# Designing a binder for MPT46: what each position does at the interface

The target is MPT46 from *Nocardia cyriacigeorgica*.

Target sequence: MFAEKSTDVVAVTGESFDREVLHADGPVLVDFWAPWCTTCRAMAPMIAELAAEHAGRLTVAAIDAAAHPEPAHDYGVVSIPSILLFSGGTVQKRIVGVHTKASLLRELSDFLAAHASSTENLSNRPELEA

Starting binder: QPPKYKYKEKFSKEQIKKMLKRFAKRNKVKLKKDIDKQIDLAEKALKKLHEKLQKENINDLRPIWEEMDELVKQLQ

This is the structural model for those sequences.
Amino acid sequence: MFAEKSTDVVAVTGESFDREVLHADGPVLVDFWAPWCTTCRAMAPMIAELAAEHAGRLTVAAIDAAAHPEPAHDYGVVSIPSILLFSGGTVQKRIVGVHTKASLLRELSDFLAAHASSTENLSNRPELEA
Amino acid sequence: QPPKYKYKEKFSKEQIKKMLKRFAKRNKVKLKKDIDKQIDLAEKALKKLHEKLQKENINDLRPIWEEMDELVKQLQ
């Protein structure tokens, strides 16, 4: 139907969470939602836009935390909407509650600046050359 | 065009079985070999809980975890 935005957002389950989030090769944004959550629905277009805008730089995943409660339980996501930012299989940032797109972009930009170069270099982090 | 979103109506029995296994491990409960009855009970309980959360627009996930904890404790 209108699946274009779903192709930029990976729908993950309790079973696929390890593969799609924890073992991803780069930074991951995980959106925790539930079908009845009106504020989650309000944020969904912003999440899809962020995914399209950062394709190739960021994996954007979404999980129905009511149908797949295990990852939310494992990572202490008590309320929705919540966004977790993962890098290297660990949580780097938690964004809880309703946010504007501008607020999300600011949080994401800071996260990507901190983690984008580390996904390619295993040695150390020399002083930034620019 | 905004994405269309449709509420998912039910868990699969396979998903419920895995949820029960995970919560049983967390509660240190040994599951019996045949848990089909417990899967049916969990399906009914979760449906009722989801309907309540939906009706009241509750964004707290703890009631789902608490329901699963209760269900596995009934398994002994």

Every structure and every binding effect described here was computed; nothing was measured.

## The first loop and the start of helix 1

The first mutant changed tyrosine 5 to isoleucine, in the loop that leads into the binder's helix 1. Computed binding stayed about the same, so the starting design remained the baseline. Tyr5 had rested against the target's Trp33 and Pro35, and Ile5 kept only the Pro35 contact. Isoleucine is smaller and lacks the aromatic ring, but it is still greasy, which may be why so little changed.

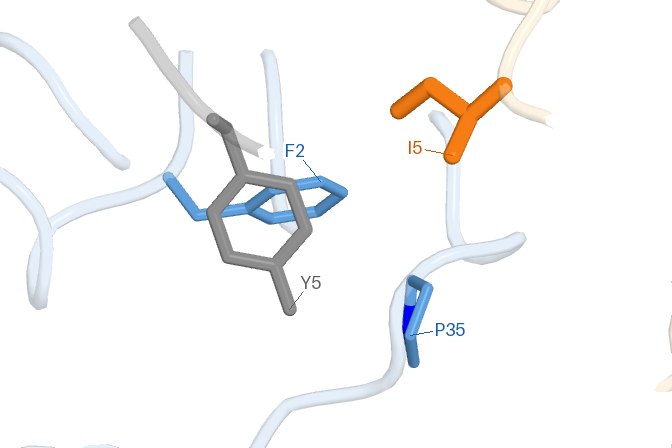
Close-up of tyrosine 5 to isoleucine, old side chain gray, new one orange and target residues Phe2 and Pro35 blue, with the old binder laid onto the new pose. The close-ups each come from a single predicted structure, whose polar contacts are dashed; the text counts only contacts that most of the models share.

Next came phenylalanine 23 to glutamate, on helix 1. Computed binding went down sharply, and the baseline stood. Phe23 had lain against the target's His73. With Glu23 the model no longer placed the binder with confidence, so there are no new contacts to read. A likely reason is that a charged chain cannot do the job of a nonpolar aromatic ring here.

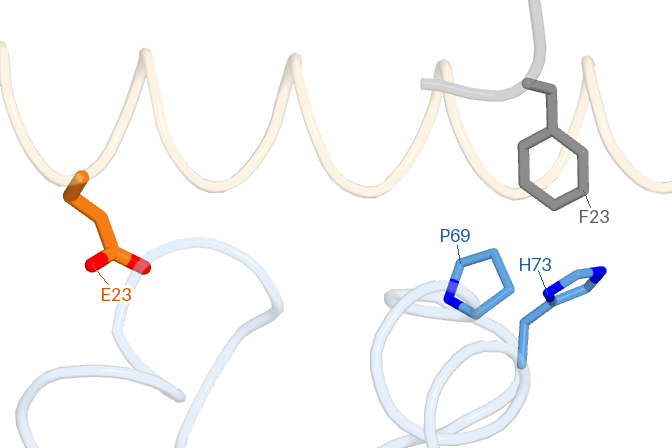
Close-up of phenylalanine 23 to glutamate, with target residues Pro69 and His73, the mutant laid onto the earlier design's pose.

The following mutant replaced glutamine 1 with valine, at the very start of the chain. Computed binding went up, and this design became the new baseline. Neither Gln1 nor Val1 held a lasting contact with the target, so the replacement itself does not explain the gain. The differences lay elsewhere. The binder's Arg22 switched its salt bridge from the target's Asp74 to Glu70 and also touched Glu15, while the binder's Ile64 reached Trp36. In exchange, the binder's Gln15 lost its hydrogen bond to His68, and Lys18 moved off Glu15. How a change at the chain end would bring this about is unclear.

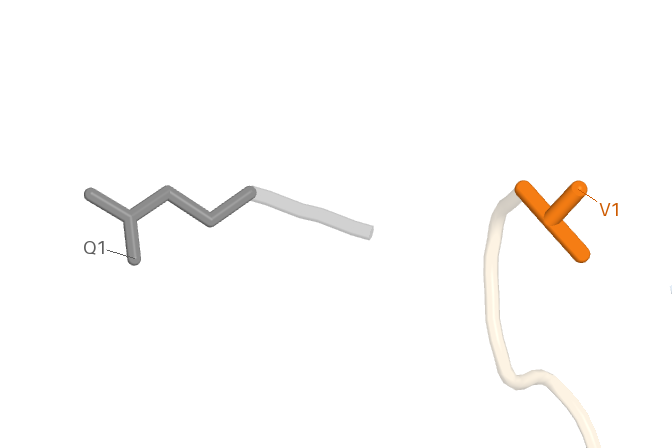
Close-up of glutamine 1 to valine, with the old binder laid onto the new pose and no target residue close enough to be drawn.

## Helix 2, then the aromatic positions again

Histidine 50 to leucine was tried on helix 2. Computed binding went down, and the Val1 design stayed as the baseline. His50 had sat against the target's Trp36 and Ala66; Leu50 still met Trp36 but lost Ala66. Leucine is greasy enough for this surface, yet it has no flat aromatic ring to lay against the tryptophan, which may account for part of the loss.

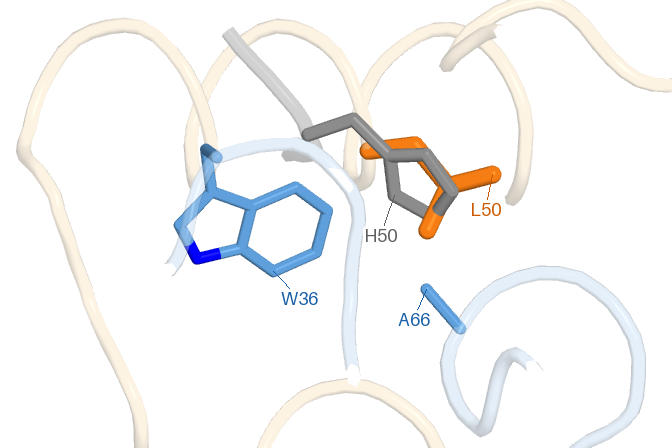
Close-up of histidine 50 to leucine, with target residues Trp36 and Ala66.

Position 23 was then tested with a gentler change, phenylalanine to tyrosine. Computed binding was nearly unchanged, and the baseline was kept. In this baseline Phe23 touched the target's Pro69 and His73. Tyr23 stayed on Pro69, added contact with Glu70 and formed a hydrogen bond to His73. The ring was preserved, which probably matters more here than the added hydroxyl.

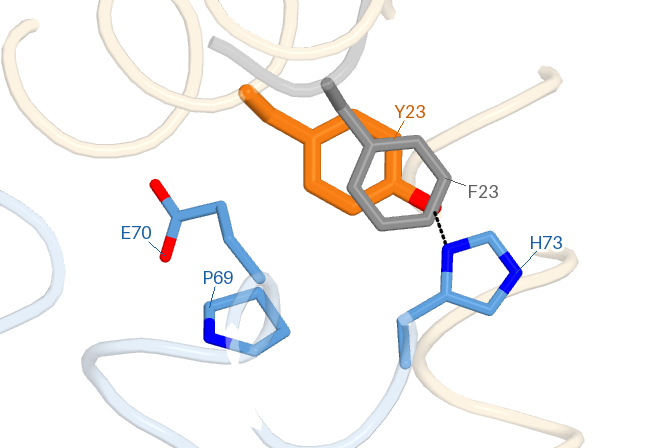
Close-up of phenylalanine 23 to tyrosine, with target residues Pro69, Glu70 and His73.

In the first loop, tyrosine 7 to histidine followed. Computed binding went down, leaving the baseline as it was. Both Tyr7 and His7 rested on the target's Pro35, so the local contact looked the same on paper. Away from the site, the binder's Arg22 lost its contact with Glu15. Histidine is smaller and more polar than tyrosine, and may cover the proline less well.

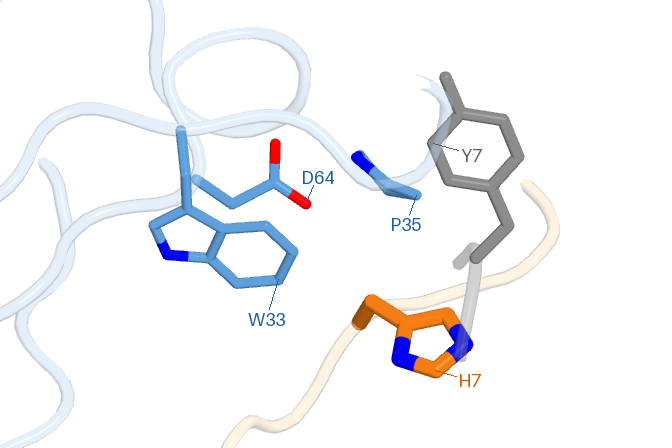
Close-up of tyrosine 7 to histidine, with target residues Trp33, Pro35 and Asp64, the old binder laid onto the new pose.

Tyrosine 5 came up again, this time changed to histidine. Computed binding went down, and the baseline did not move. Tyr5 had leaned on the target's Trp33, while His5 held no lasting contact at all. Nearby, the binder's Lys18 gained contact with Glu15, and Arg22 gave up its own contact there but formed a hydrogen bond to the backbone of Gly14. Set beside the isoleucine result, this suggests that the site tolerates losing the ring better than it tolerates a more polar side chain.

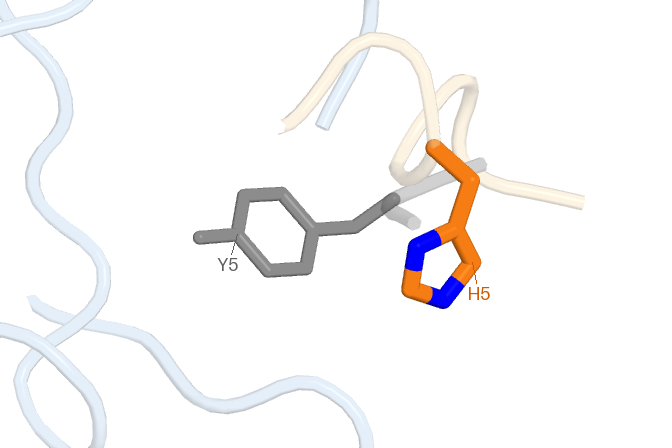
Close-up of tyrosine 5 to histidine, with the old binder laid onto the new pose and no target residue close enough to be drawn.

Asparagine 27 to aspartate was the next mutant, further along helix 1. Computed binding fell steeply, so the baseline was retained. Asn27 had made only marginal contact with the target's His73, and the mutant had no reliably modelled pose. Such a slight contact cannot explain so large a drop. One possible factor is the new negative charge, since this stretch of the target also carries the acidic Glu70 and Asp74.

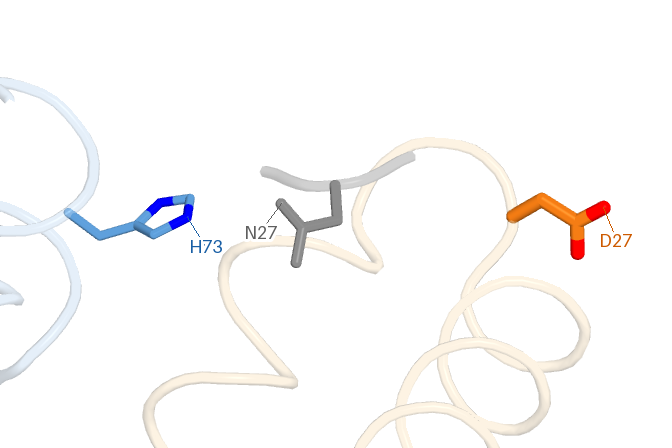
Close-up of asparagine 27 to aspartate, with target residue His73, the mutant laid onto the earlier design's pose.

Phenylalanine 23 to leucine tested the same helix once more. Computed binding dropped by a large margin, and the baseline held. Phe23 had been in contact with the target's Pro69 and His73, but Leu23 gave no dependable pose. Leucine is nonpolar like phenylalanine, so greasiness alone does not seem to be enough. Tyrosine, which keeps the ring, fared far better at this position.

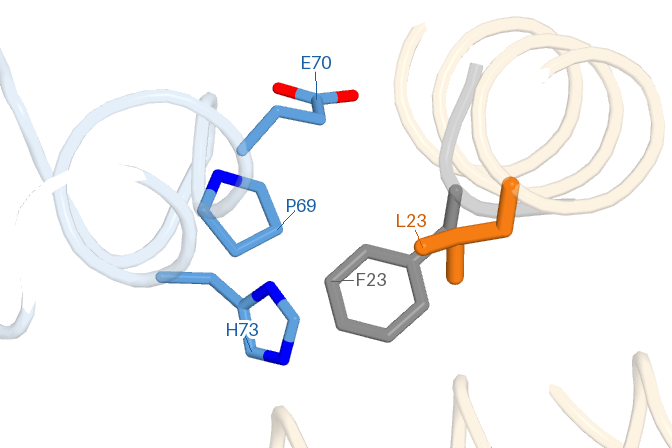
Close-up of phenylalanine 23 to leucine, with target residues Pro69, Glu70 and His73, the mutant laid onto the earlier design's pose.

## The turn into helix 3

Aspartate 60 to methionine was made in the loop just before helix 3. Computed binding went down heavily, and the baseline remained in place. Asp60 had only grazed the target's Val78 and Ser79, whereas Met60 settled firmly against both. Even so, the binder's Arg62 lost its contact with Val78, and Arg22 lost Glu15. The extra local contact plainly did not help, and the contacts do not fully show why the drop was so large.

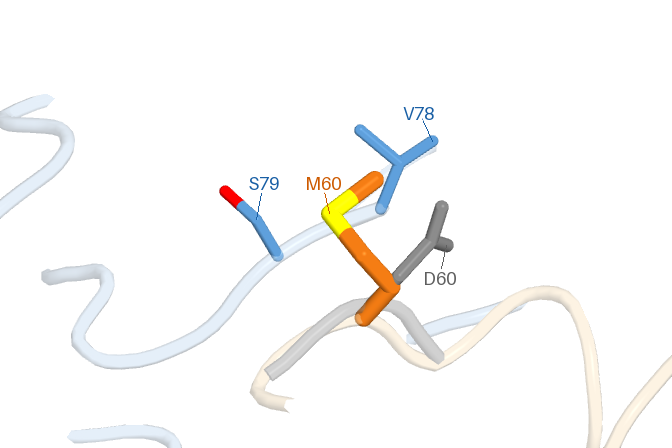
Close-up of aspartate 60 to methionine, with target residues Val78 and Ser79.

One residue on, leucine 61 was replaced by alanine. Computed binding fell far below the baseline, which was kept. Leu61 had filled a greasy patch formed by the target's Ala65, Val77, Val78 and Ile80, and its backbone was hydrogen-bonded to the backbone of Val78. Ala61 kept the backbone bond but lost all the side-chain contacts, and Arg22 again came away from Glu15. Alanine is probably just too small to fill the space.

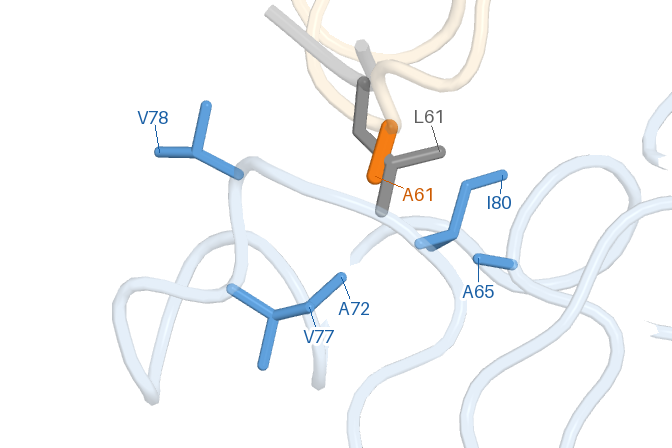
Close-up of leucine 61 to alanine, with target residues Ala65, Ala72, Val77, Val78 and Ile80.

The same leucine 61 was then changed to proline. Computed binding went up, and the Pro61 design became the new baseline. Pro61 touched the target's Ala65 and Val78, but the contacts with Val77 and Ile80 and the backbone bond to Val78 were gone. The whole pose shifted. The binder's Tyr5 now reached Val9 and Ala62 and formed a hydrogen bond to Trp33, while Arg22 lost its contacts with Glu15 and Glu70, including the salt bridge. Proline keeps more nonpolar bulk than alanine, and the new Tyr5 contacts may have made up for what was lost.

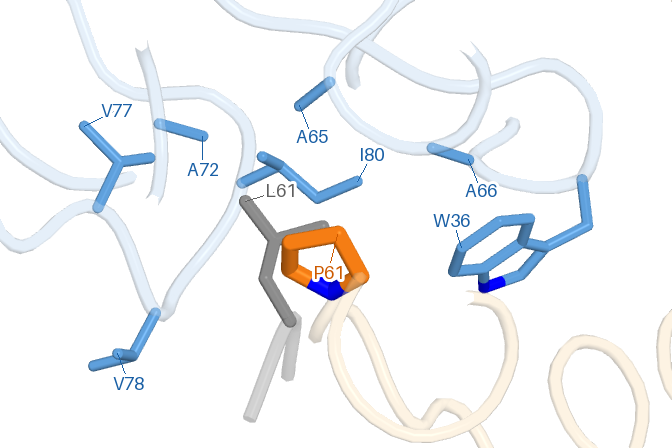
Close-up of leucine 61 to proline, with target residues Trp36, Ala65, Ala66, Ala72, Val77, Val78 and Ile80.

Asparagine 59 to glutamine was tried on this new baseline, in the loop before helix 3. Computed binding went down, and the Pro61 design stayed in front. Asn59 paired backbone to backbone with the target's Ile80 and also touched it. Gln59 kept all of that and added a hydrogen bond to Thr39. The contacts therefore do not explain the loss, though a longer, more flexible side chain may carry a cost of its own.

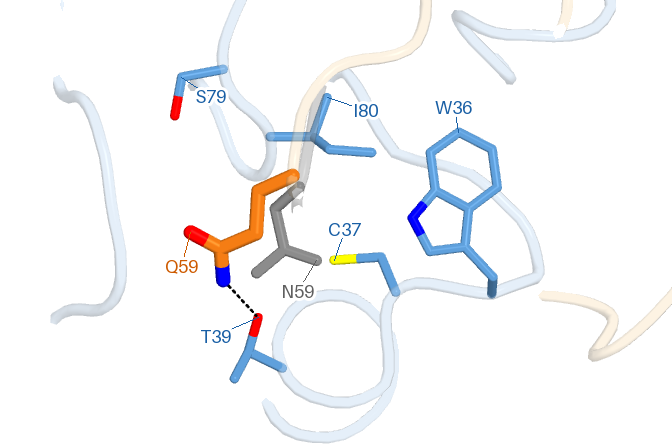
Close-up of asparagine 59 to glutamine, with target residues Trp36, Cys37, Thr39, Ser79 and Ile80.

Proline 61 to tryptophan went the other way in size. Computed binding collapsed, and the baseline was unchanged. Pro61 had touched the target's Ala65 and Val78; with Trp61 the model gave no trustworthy pose. The likeliest reading is that so large a side chain does not fit.

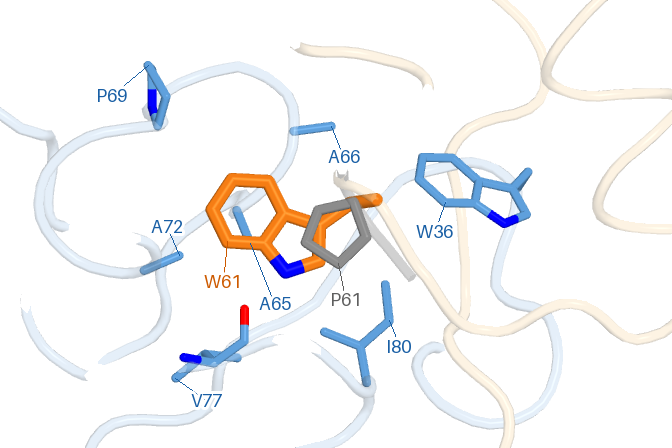
Close-up of proline 61 to tryptophan, with target residues Trp36, Ala65, Ala66, Pro69, Ala72, Val77 and Ile80, the mutant laid onto the earlier design's pose.

Arginine 62 to tyrosine came next, at the start of helix 3. Computed binding went down strongly, so the baseline carried on. Arg62 had lain along the target's Val78, and Tyr62 found no stable partner. Other binder residues lost contacts too: Arg22 with Pro69, His50 with Pro35 and Pro61 with Val78. Tyrosine lacks arginine's long, flexible, charged chain, which may be what kept this edge in place.

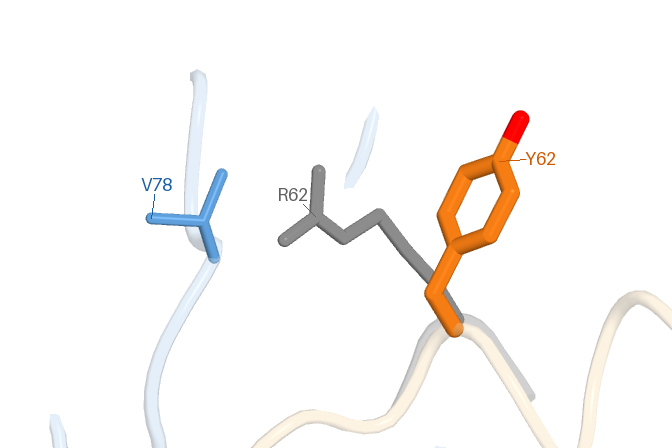
Close-up of arginine 62 to tyrosine, with target residue Val78.

## Loop 1 and helix 1 on the reshaped interface

Phenylalanine 11 to tyrosine was made in the loop just ahead of helix 1. Computed binding went up, and this design took over as the baseline. Phe11 had rested on the target's Pro35 and Ala66. Tyr11 stayed on Pro35, moved onto Asp64 and Ala67, and formed a hydrogen bond to Asp64, while the binder's Arg22 lost contact with Pro69. The gain fits a side chain that keeps its ring and adds a polar group beside an acidic residue.

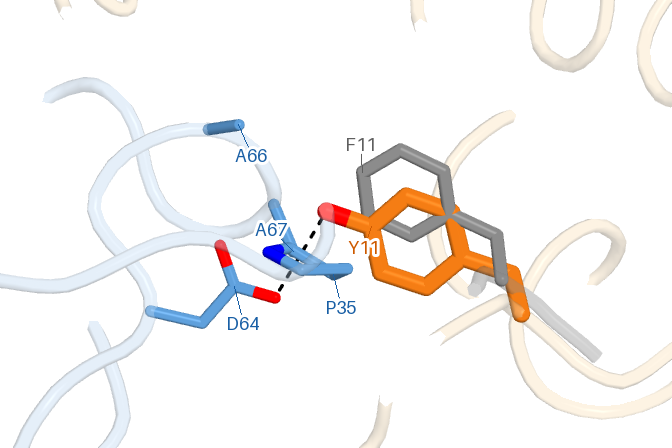
Close-up of phenylalanine 11 to tyrosine, with target residues Pro35, Asp64, Ala66 and Ala67.

On helix 1, methionine 19 was replaced by tyrosine. Computed binding dropped severely, and the Tyr11 design remained the baseline. Both side chains met the target's Ala67, but the binder's Asn59 lost Cys37 and its Pro61 lost Ala66. A bulkier, stiffer ring in place of slim methionine may have disturbed the fit.

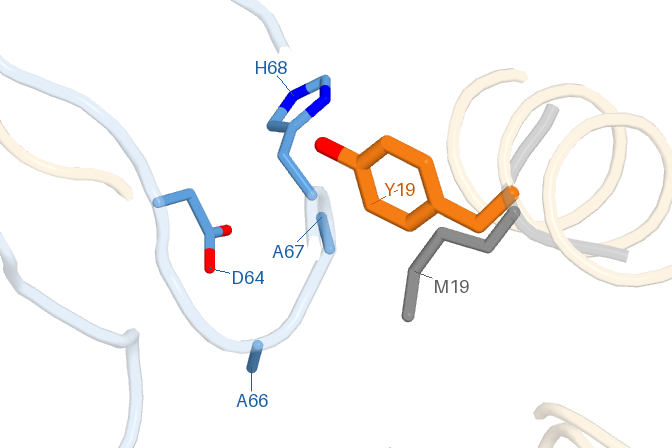
Close-up of methionine 19 to tyrosine, with target residues Asp64, Ala66, Ala67 and His68.

Tyrosine 11 to arginine followed. Computed binding went down very sharply, and the baseline was kept. Tyr11's contacts with the target's Pro35, Asp64 and Ala67 could not be replaced by any that the model showed with confidence. Arginine's positive charge might have been expected to suit Asp64, but it brings no aromatic ring for the nonpolar surroundings.

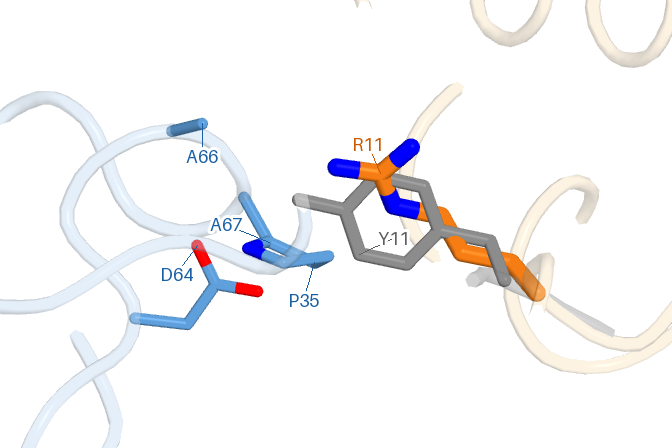
Close-up of tyrosine 11 to arginine, with target residues Pro35, Asp64, Ala66 and Ala67, the mutant laid onto the earlier design's pose.

Phenylalanine 23 to leucine was then repeated on the current baseline. Computed binding again fell a long way, so the baseline stood. Phe23 now touched the target's Pro69, and Leu23 once more left the model without a confident placement. The need for an aromatic ring seems to have survived the shift in pose.

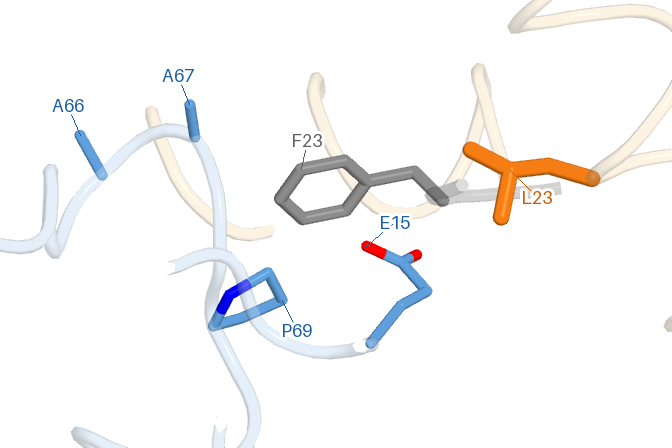
Close-up of phenylalanine 23 to leucine, with target residues Glu15, Ala66, Ala67 and Pro69, the mutant laid onto the earlier design's pose.

The best design of all was therefore the one carrying valine 1, proline 61 and tyrosine 11. Its computed binding was far better than the starting design's.

Best design: VPPKYKYKEKYSKEQIKKMLKRFAKRNKVKLKKDIDKQIDLAEKALKKLHEKLQKENINDPRPIWEEMDELVKQLQ

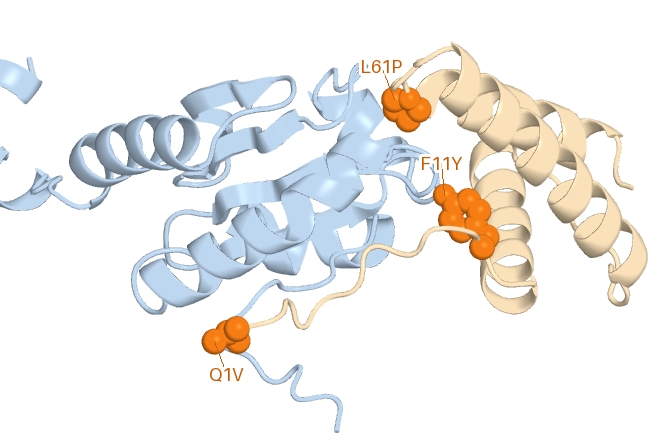
The whole final complex, with the target in pale blue, the binder in pale orange and the side chains that differ from the start as orange spheres.

## What MPT46 wants from a binder

The predictions favor an aromatic, mostly nonpolar face with a few well-placed polar groups. In the first loop, Tyr5 sits among the target's Val9, Ala11, Trp33 and Ala62. Isoleucine was tolerated there in the starting design, but histidine was not. Tyr7 also did better than histidine. Position 11 favors tyrosine, with a ring for Pro35 and a hydroxyl near Asp64; arginine was strongly disfavored.

On helix 1, position 23 calls for an aromatic ring against Pro69, and phenylalanine and tyrosine were about equal. Methionine suits position 19 better than tyrosine. Arg22 and Arg26 form salt bridges with the target's Glu15 and Glu70, so positive charge looks useful here, though neither was varied. Added negative charge at positions 23 and 27 went with large predicted losses.

Around Trp36, His50 was preferred to leucine. At the turn into helix 3, position 61 wants a compact nonpolar side chain: proline did best, alanine was too small and tryptophan probably too large. Asn59, Asp60 and Arg62 are best left alone, even where a replacement appears to add contacts. Valine 1 also helped in the predictions, but for reasons the contacts do not reveal, so it is the weakest lesson to carry to another design.